Biochemist: A tryptophan on a strand marks the binding site of our target, a bacterial ASCH domain-containing protein. The binder is a nanobody, numbered sequentially along its chain.

Target: MTDIAERWWQALRRDRPDLALPEQYDLWYFGDSEDLARELLELVLAGTKTATAGLVWGADEAGTPKPGGYSLITDFDGTPRCVLQTMEVRVLPFDRVDAAFAHDEGEDDRSLASWREAHWSYFGRRCAELGREPTLDMPVFCERFRLVYPQPRG

Starting nanobody: QVKLQESGGGLVQPGESLTLSCAVSVRLSSFASVGWYRQAPGKQREMVASITNSGRTNYLDSVKGRFTVSRDNTKNTVKLQMNSLKPEDTAIYYCNAAQNSRYFDIDYWGQGTQVTVSS

Predicted structure:
């Protein structure tokens, strides 16, 4: 947790007590590159992206998403940009993620086919780091969230 | 395959300087932060210095003002200038490159380079 993120969080708690933000939050950015983090963040700010997915393999205990938990989302450089609250978490085999979730993830044309192609590639990069091969039944965190701050634009 | 290779370690006298260098096999902009950790025998590995993609730095309190971290995106290298070295700076120094994932932190490590400051 960086000093910049903590100061930002505490300032927001002081300035917006109505949000009832807790002391504890997760600090992260979307994707695995500067371009991807920027693109996915803009989708969240636009209200198009209300879900995110991650590979269960290699996840640590602190990284296990919890319903009701709060996240401070940064850009790739660590500058705070928004606050999300996790609303729902499911763990599904990759091939059981459905079209409704793909649509809520809001990426590309929002279709399941596009979601499968993109996430096979994305999770494949993580699998390579873990020394594993991706499989259709690899477990995936399927997380839905709401944008808490700034207020959604659409 | 991300590879990090340190160089520049050695044996020095108190008060002397060393420059550590880390060659990174991919673009430095692939990581949210790069930097240096150290581990003395029997101690936990600790962050010494880090630098973000935008150039923002963070330092261990005991090295502030003596150590300077820098990056060269053209050469894909990270450097640690260590001035006014003290015996307590003796450790293996590791280059680190990091990303923050929703579900796990990813850290890539070099093999380490020994810095020894005589007592």
């Amino acid at each position: 947790m960086t000093d910049i993120a903590e100061r930002w969080w505490q300032a927001l708690r002081r300035d917006r007590p109505d949000l009832a933000l807790p002391e504890q939050y997760d600090l992260w950015y979307f994707g695995d590159s500067e371009d991807l983090a920027r693109e996915l963040l803009e989708l969240v700010l636009a209200g198009t992206k209300t879900a995110t997915a991650g590979l269960v393999w290699g996840a640590d205990e602190a990284g296990t998403p919890k319903p009701g938990g709060y996240s401070l989302i940064t850009d790739f450089d660590g500058t705070p940009r928004c606050v999300l609250q996790t609303m729902e978490v499911r763990v599904l085999p990759f091939d059981r993620v459905d079209a409704a979730f793909a649509h809520d993830e809001g990426e590309d044309d929002r279709s399941l086919a596009s979601w499968r192609e993109a996430h096979w590639s994305y999770f494949g990069r993580r699998c390579a780091e873990l020394g594993r091969e991706p499989t259709l039944d690899m477990p995936v965190f399927c997380e839905r969230f709401r944008l808490v701050y700034p207020q959604p634009r659409g | 395959q991300v590879k990090l290779q340190e160089s520049g370690g050695g044996l020095v006298q108190p008060g002397e300087s060393l420059t550590l260098s880390c060659a990174v096999s991919v673009r430095l902009s692939s990581f949210a932060s790069v930097g240096w950790y150290r581990q003395a025998p029997g101690k936990q590995r600790e962050m010494v210095a880090s630098i973000t993609n935008s150039g923002r730095t963070n330092y261990l309190d005991s090295v502030k003002g003596r150590f300077t971290v820098s990056r060269d995106n053209t050469k894909n290298t990270v450097k640690l200038q260590m001035n006014s070295l003290k015996p307590e700076d003796t450790a293996i120094y590791y280059c680190n490159a990091a990303q923050n994932s929703r579900y796990f932190d990813i850290d890539y490590w070099g093999q380490g380079t020994q810095v020894t400051v005589s007592s």

Structural biologist: Every structure and change in binding here is computed rather than measured. Mutations are always in the binder, and each round builds on the best design so far, the reference.

Biochemist: Round 1 makes Ser101Tyr and Tyr103Phe in CDR3. Ser101 grazes target Trp28. Tyr103 rests against target Ala53, Gly54, Pro65 and Phe141, and hydrogen-bonds to Glu143 and the Asp60 backbone. Better, worse or tie?

Structural biologist: Predicted worse, with no reliable pose. Added bulk at 101 or the missing hydroxyl at 103 could be responsible.

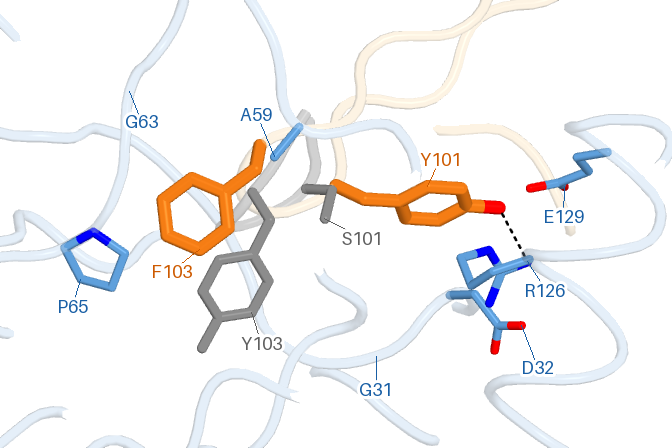
Ser101Tyr and Tyr103Phe near target Pro65 and Arg126, with old side chains gray, new ones orange and target residues blue. Only one of the repeated predictions is pictured each time, with dashes for its possible hydrogen bonds; a bond that most other predictions lack is treated as absent in the text.

Biochemist: Round 2 combines Asn53Phe, Ser54Asn and Ile106Glu. In CDR2, Asn53 and Ser54 hydrogen-bond to target Asp77, and Asn53 also to Glu34. In CDR3, Ile106 leans on target Arg126. How does the variant compare?

Structural biologist: It probably underperforms the reference. Its placement is uncertain, though the larger Asn54 may fit poorly beside target Asp77.

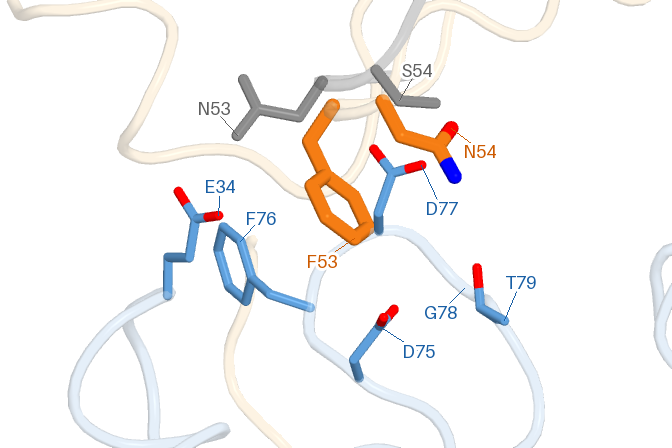
Asn53Phe and Ser54Asn, overlaid on the earlier pose, near target Glu34 and Asp77.

Biochemist: Round 3 makes Asn53Val, Arg102Ile and Tyr103His. Besides the contacts at 53 and 103, that involves Arg102, which forms salt bridges with target Asp26 and Glu143, lies against Trp28 and Pro65, and hydrogen-bonds to Thr86. What happens to complex formation?

Structural biologist: It is predicted to be strongly disfavoured, with no dependable pose. Isoleucine cannot pair with those acids, a plausible cause.

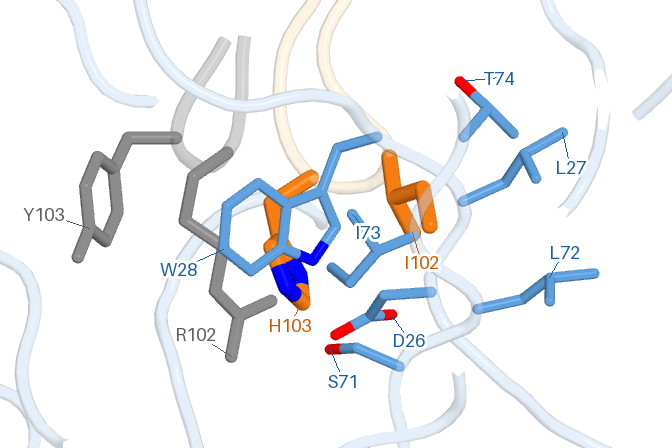
Arg102Ile and Tyr103His, overlaid on the earlier pose, near target Asp26 and Trp28.

Biochemist: Round 4 pairs Ser29Asp, where CDR1 brushes target Phe76, with Arg102Pro at that bridging arginine. Is it worth pursuing for binding?

Structural biologist: No, it is predicted to bind far worse, and no clear pose emerges. Proline removes the charge and may also distort the loop.

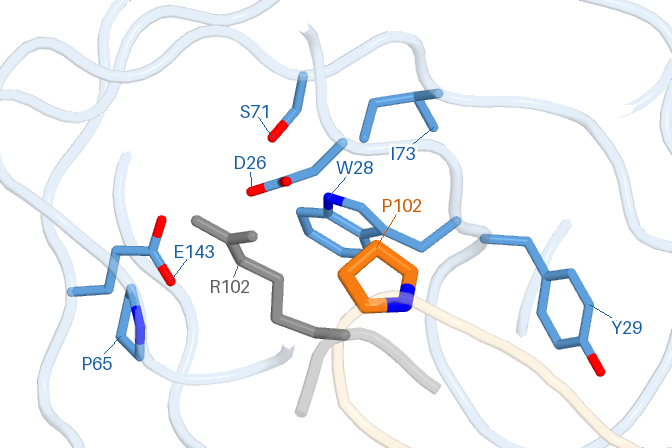
Arg102Pro, overlaid on the earlier pose, near target Asp26, Trp28 and Glu143.

Biochemist: Round 5 brings Phe31Leu, Arg102Lys and Tyr103Glu. Phe31 skims target Phe76, while the other two share target Glu143. I wonder how recognition changes.

Structural biologist: Predicted recognition suffers greatly, leaving the pose unresolved. Lysine keeps the charge but lacks arginine's flat, multiply hydrogen-bonding tip, and Glu103 may repel target Glu143.

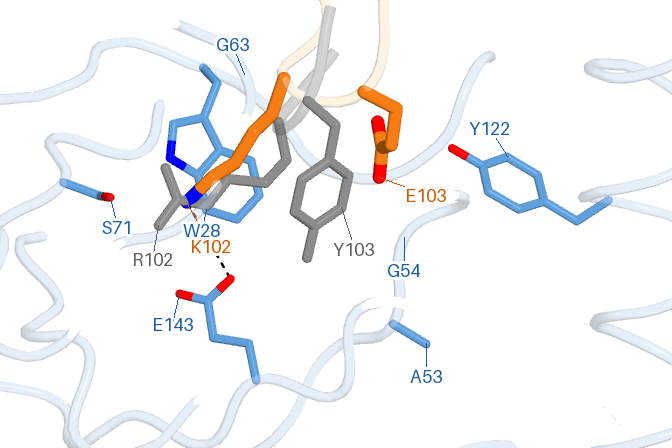
Arg102Lys and Tyr103Glu near target Trp28, Gly54 and Glu143.

Biochemist: Round 6 makes Phe31Ala, Arg102Gly and Ile106Leu, at residues facing the target's Phe76, acid pair and Arg126 respectively. Does it hold on as well?

Structural biologist: No, it is expected to hold on much less well, without a trustworthy pose. Every variant lacking Arg102 fares badly, which implicates that residue, although it never changes alone.

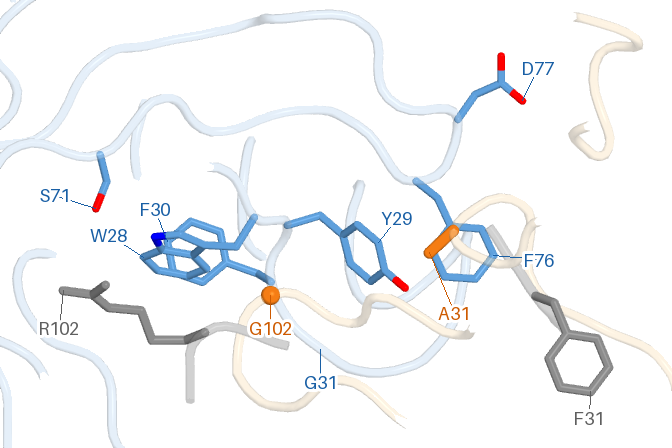
Phe31Ala and Arg102Gly, overlaid on the earlier pose, near target Trp28 and Phe76.

Biochemist: Round 7, still from the starting design, makes Asn53Phe and Ile106Asp. Asn53 bonds to target Glu34 and Asp77, and Ile106 touches target Arg126. Better, worse or tie?

Structural biologist: Predicted better, so both carry forward. Phe53 lies against target Glu34 and Phe76, keeping its backbone bond to Asp77. Asp106 forms a salt bridge with target Arg126, and binder Asn100 gains a backbone bond to target Tyr29. Aromatic packing and charge pairing may both help.

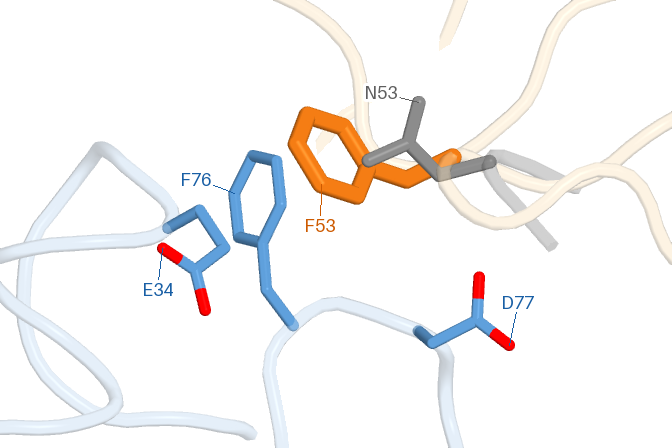
Asn53Phe beside target Glu34, Phe76 and Asp77.

Biochemist: Round 8 makes Ser101Thr and Asp105Lys in CDR3. Ser101 only brushes target Trp28, Tyr29 and Gly31, and Asp105 has no consistent partner. How does it compare?

Structural biologist: It probably outperforms the reference, and both mutations stay. Thr101 meets target Tyr29, and Lys105 hydrogen-bonds to the target's Leu27 backbone. The extra methyl and the long amine plausibly put underused positions to work.

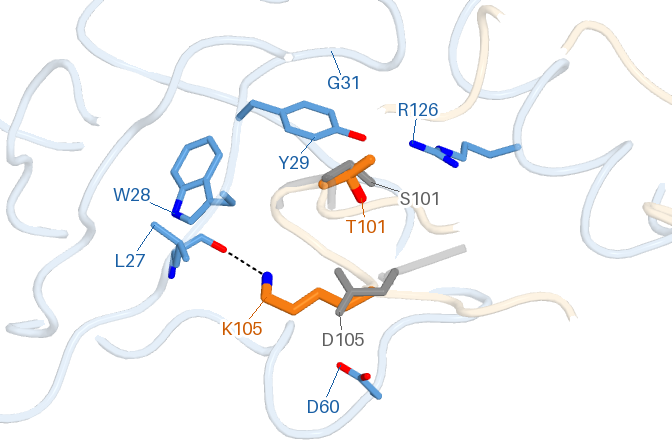
Ser101Thr and Asp105Lys near target Leu27 and Tyr29.

Biochemist: Round 9 makes Ala32Ile and Tyr103Asn. Ala32 in CDR1 touches target Tyr29 and Phe76, while Tyr103 still sits by target Pro65, Phe141 and Glu143. What is predicted for complex formation?

Structural biologist: It is predicted to be heavily disfavoured, with no credible pose. Isoleucine may crowd this arrangement while asparagine gives up ring packing, but the effects cannot be separated.

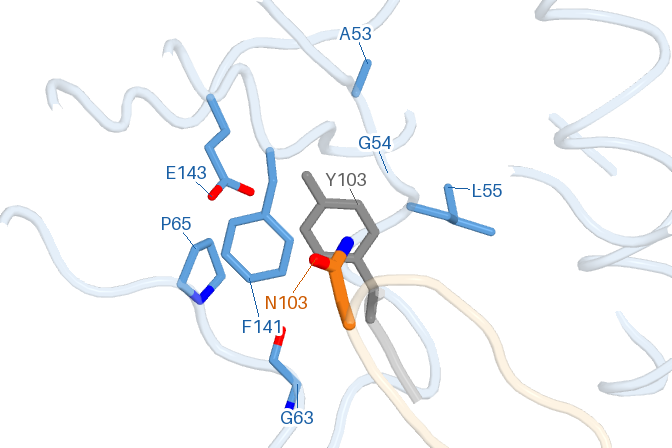
Tyr103Asn, overlaid on the earlier pose, near target Pro65, Phe141 and Glu143.

Biochemist: Round 10 combines Phe53Tyr, Gln99Trp and Asn100Ile. Phe53 contacts target Glu34, Phe76 and Asp77. In CDR3, Gln99 hydrogen-bonds to target Glu129, and Asn100 to target Leu27 and Tyr29. Worth pursuing?

Structural biologist: No, modelled binding is far worse. Tyr53 keeps the same contacts, but Trp99 merely touches target Glu129. Ile100 retains just a backbone bond to target Tyr29, and both it and Lys105 lose target Leu27. Lost hydrogen bonding is the likely cost.

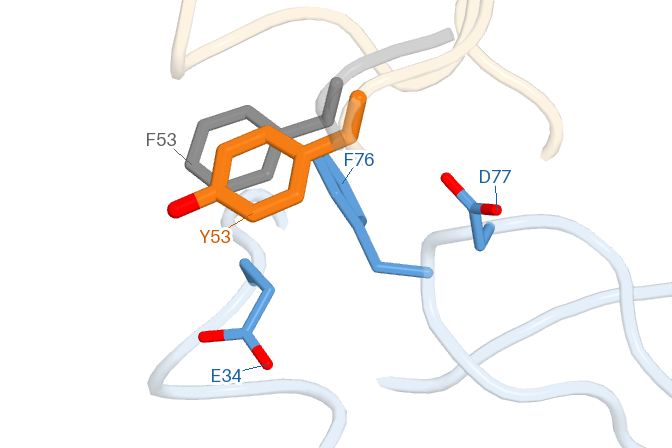
Phe53Tyr beside target Glu34, Phe76 and Asp77.

Biochemist: Round 11 makes Asn100Asp, Lys105Thr and Tyr108Arg. Asn100 and Lys105 bond to the target's Leu27 backbone, and Tyr108 grazes target Glu129. Can you help me understand the effect on recognition?

Structural biologist: Recognition suffers badly in the prediction, and the pose is uncertain. Aspartate's side chain cannot donate a hydrogen bond, and threonine may be too short to reach.

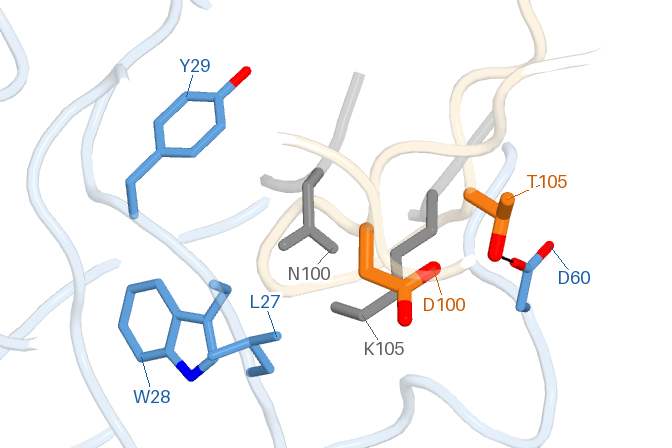
Asn100Asp and Lys105Thr near target Leu27, Tyr29 and Asp60.

Biochemist: Round 12 makes Ser30Arg, Gln99Ser and Tyr103Asn. Ser30 in CDR1 skims target Asp32 and Phe76, Gln99 bonds to target Glu129, and Tyr103 occupies its patch by target Phe141. Does it hold on as well?

Structural biologist: Yes, even better by prediction, so all three stay. Arg30 forms a salt bridge with target Glu129, despite nearby Arg126, while Ser99 only brushes target Tyr29. Asn103 touches target Gly54 and bonds to the Gly63 backbone, and binder Arg102 loses its bond to target Thr86. So Tyr103 is replaceable here, perhaps offset by the new charge pair.

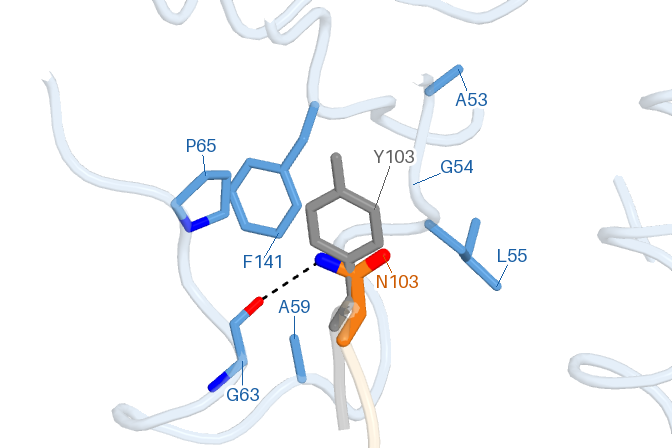
Tyr103Asn near target Gly54, Gly63 and Phe141.

Biochemist: Round 13 makes Ser29Gln, Arg30Ser and Asn103Phe. Ser29 grazes target Ser33 and Phe76, Arg30 pairs with target Glu129, and Asn103 bonds to target Gly63. Better, worse or tie?

Structural biologist: Predicted worse. Gln29 and Ser30 hardly reach target Phe76. Phe103 recovers the old ring packing and a backbone bond to target Asp60, but that apparently cannot repay losing the salt bridge, the Gly63 bond and binder Lys105's bond to target Leu27.

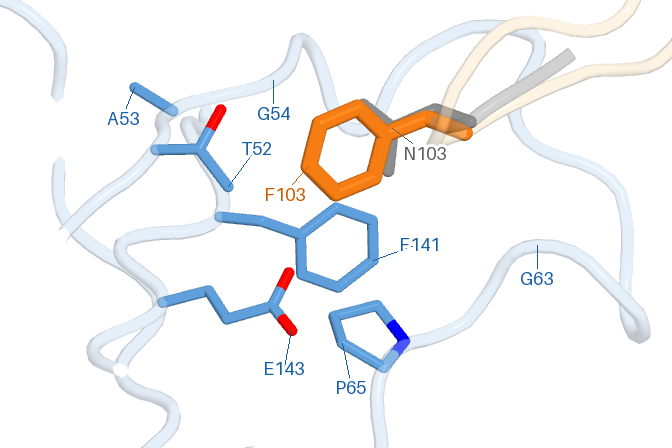
Asn103Phe near target Ala53, Gly54, Pro65 and Phe141.

Biochemist: Round 14 makes Phe53Leu, Ser54Thr and Asn100Leu. Phe53 touches target Glu34 and Phe76, Ser54 bonds to target Asp77, and Asn100 to target Leu27 and Tyr29. How does it compare?

Structural biologist: It probably underperforms the reference by a wide margin. Leu53 keeps its partners, and Thr54 keeps only the side-chain bond. Leu100 lies along target Leu27, Trp28 and Tyr29, but neither it nor Lys105 bonds to Leu27. Greasy contact seems a poor substitute for polar bonding here.

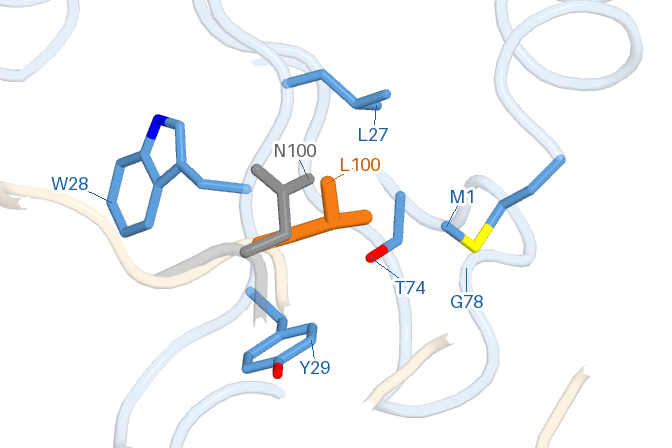
Asn100Leu beside target Leu27, Trp28 and Tyr29.

Biochemist: Round 15 makes Arg30Phe, Phe53Gln and Thr101Ser. Arg30 pairs with target Glu129, Phe53 covers target Glu34 and Phe76, and Thr101 touches target Tyr29. What happens to complex formation?

Structural biologist: It is predicted to be disfavoured. Phe30 touches target Glu129 without a charge to offer, Gln53 keeps its neighbours, and Ser101 bonds instead to target Gly31 and Arg126. Binder Ser54 and Lys105 each lose a hydrogen bond. As in round 13, removing Arg30 may contribute.

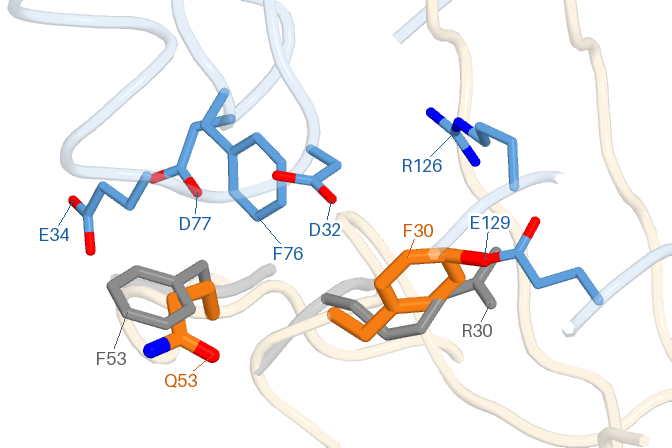
Arg30Phe and Phe53Gln near target Glu34, Phe76 and Glu129.

Biochemist: Round 16 makes Ala32Ile, Ser54Gln and Asn100Arg. Ala32 touches target Tyr29 and Phe76, Ser54 bonds to target Asp77, and Asn100 to target Leu27 and Tyr29. Worth pursuing?

Structural biologist: Yes, it is predicted to bind better and becomes the reference. The pose shifts, so Ile32 meets target Leu27 and Gln54 bonds to target Glu6. Arg100 lies against target Trp28 and Ala62, keeps backbone pairing with Tyr29 and forms a salt bridge with Asp60. Binder Arg30 moves from target Glu129 to Phe76, and target Asp77 trades its bond with binder Thr52 for one with Ser29. The new charge pair may help, and the shift may explain why Ile32 is tolerated now.

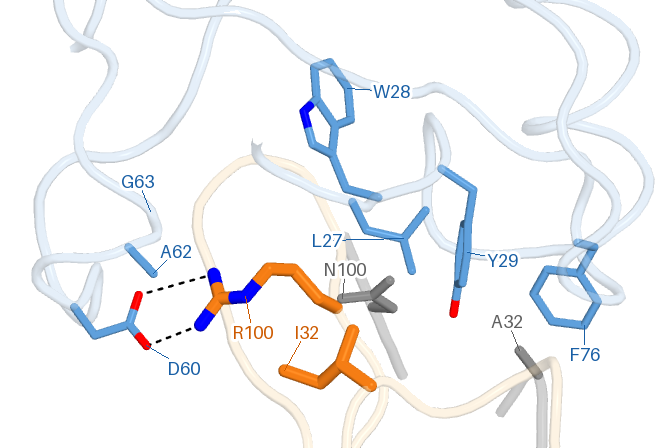
Asn100Arg and Ala32Ile near target Leu27, Trp28 and Asp60.

Biochemist: Round 17 makes Arg100Tyr and Phe104Leu. Arg100 pairs with target Asp60, and Phe104 in CDR3 rests on target Gly58, Ala59 and Arg126. I wonder what happens to recognition.

Structural biologist: Predicted recognition suffers greatly. Tyr100 hydrogen-bonds to target Asp60 but loses the salt bridge and the backbone pairing with Tyr29. Leu104 touches target Gly58, Arg126 and Leu130. Binder Gln54 gains a bond to target Glu23, while Asn103 loses its bond to target Gly63. The missing charge, the missing ring at 104, or both could matter.

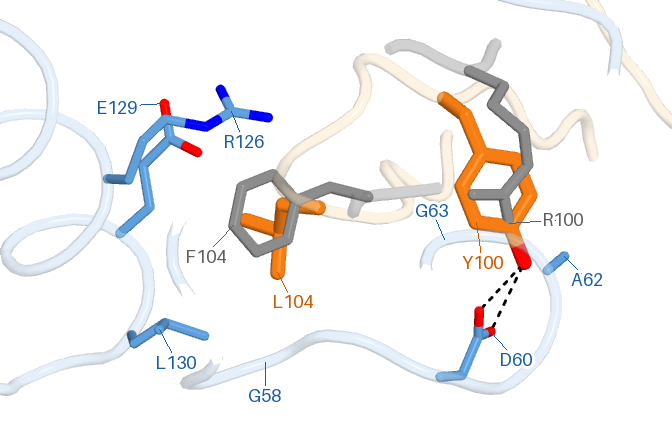
Arg100Tyr and Phe104Leu near target Gly58, Asp60 and Arg126.

Biochemist: Which design is best overall?

Structural biologist: The one from round 16, predicted to bind far better than the start, with a confidently modelled interface. It carries Ser30Arg, Ala32Ile, Asn53Phe, Ser54Gln, Gln99Ser, Asn100Arg, Ser101Thr, Tyr103Asn, Asp105Lys and Ile106Asp.

Its sequence: QVKLQESGGGLVQPGESLTLSCAVSVRLSRFISVGWYRQAPGKQREMVASITFQGRTNYLDSVKGRFTVSRDNTKNTVKLQMNSLKPEDTAIYYCNAASRTRNFKDDYWGQGTQVTVSS

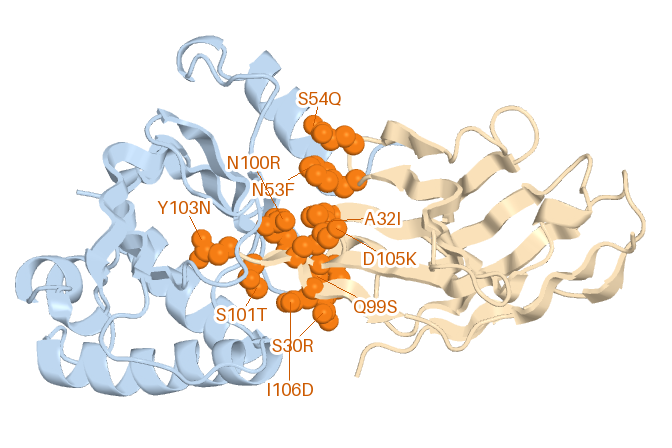
The whole final complex, target pale blue and binder pale orange, with side chains that differ from the start as orange spheres.

Biochemist: So what does this target want from a binder?

Structural biologist: Mutations always come in groups here, so individual credit is inferred. The predictions favour a CDR3 that matches the target's charges: Arg102 against target Asp26 and Glu143, Arg100 against target Asp60, both lying on target Trp28, and Asp106 against target Arg126. Thr101 and aromatic Phe104 add packing, while 103 can be a smaller polar residue.

In the shifted pose, they favour hydrophobic Ile32 and Phe53 on target Leu27, with Phe53 also reaching target Asp3 and Tyr25, and hydrogen-bonding side chains around them at binder positions 29, 30 and 54. They disfavour replacing Arg102, removing Arg30, or putting an acidic, aliphatic or aromatic side chain at 100.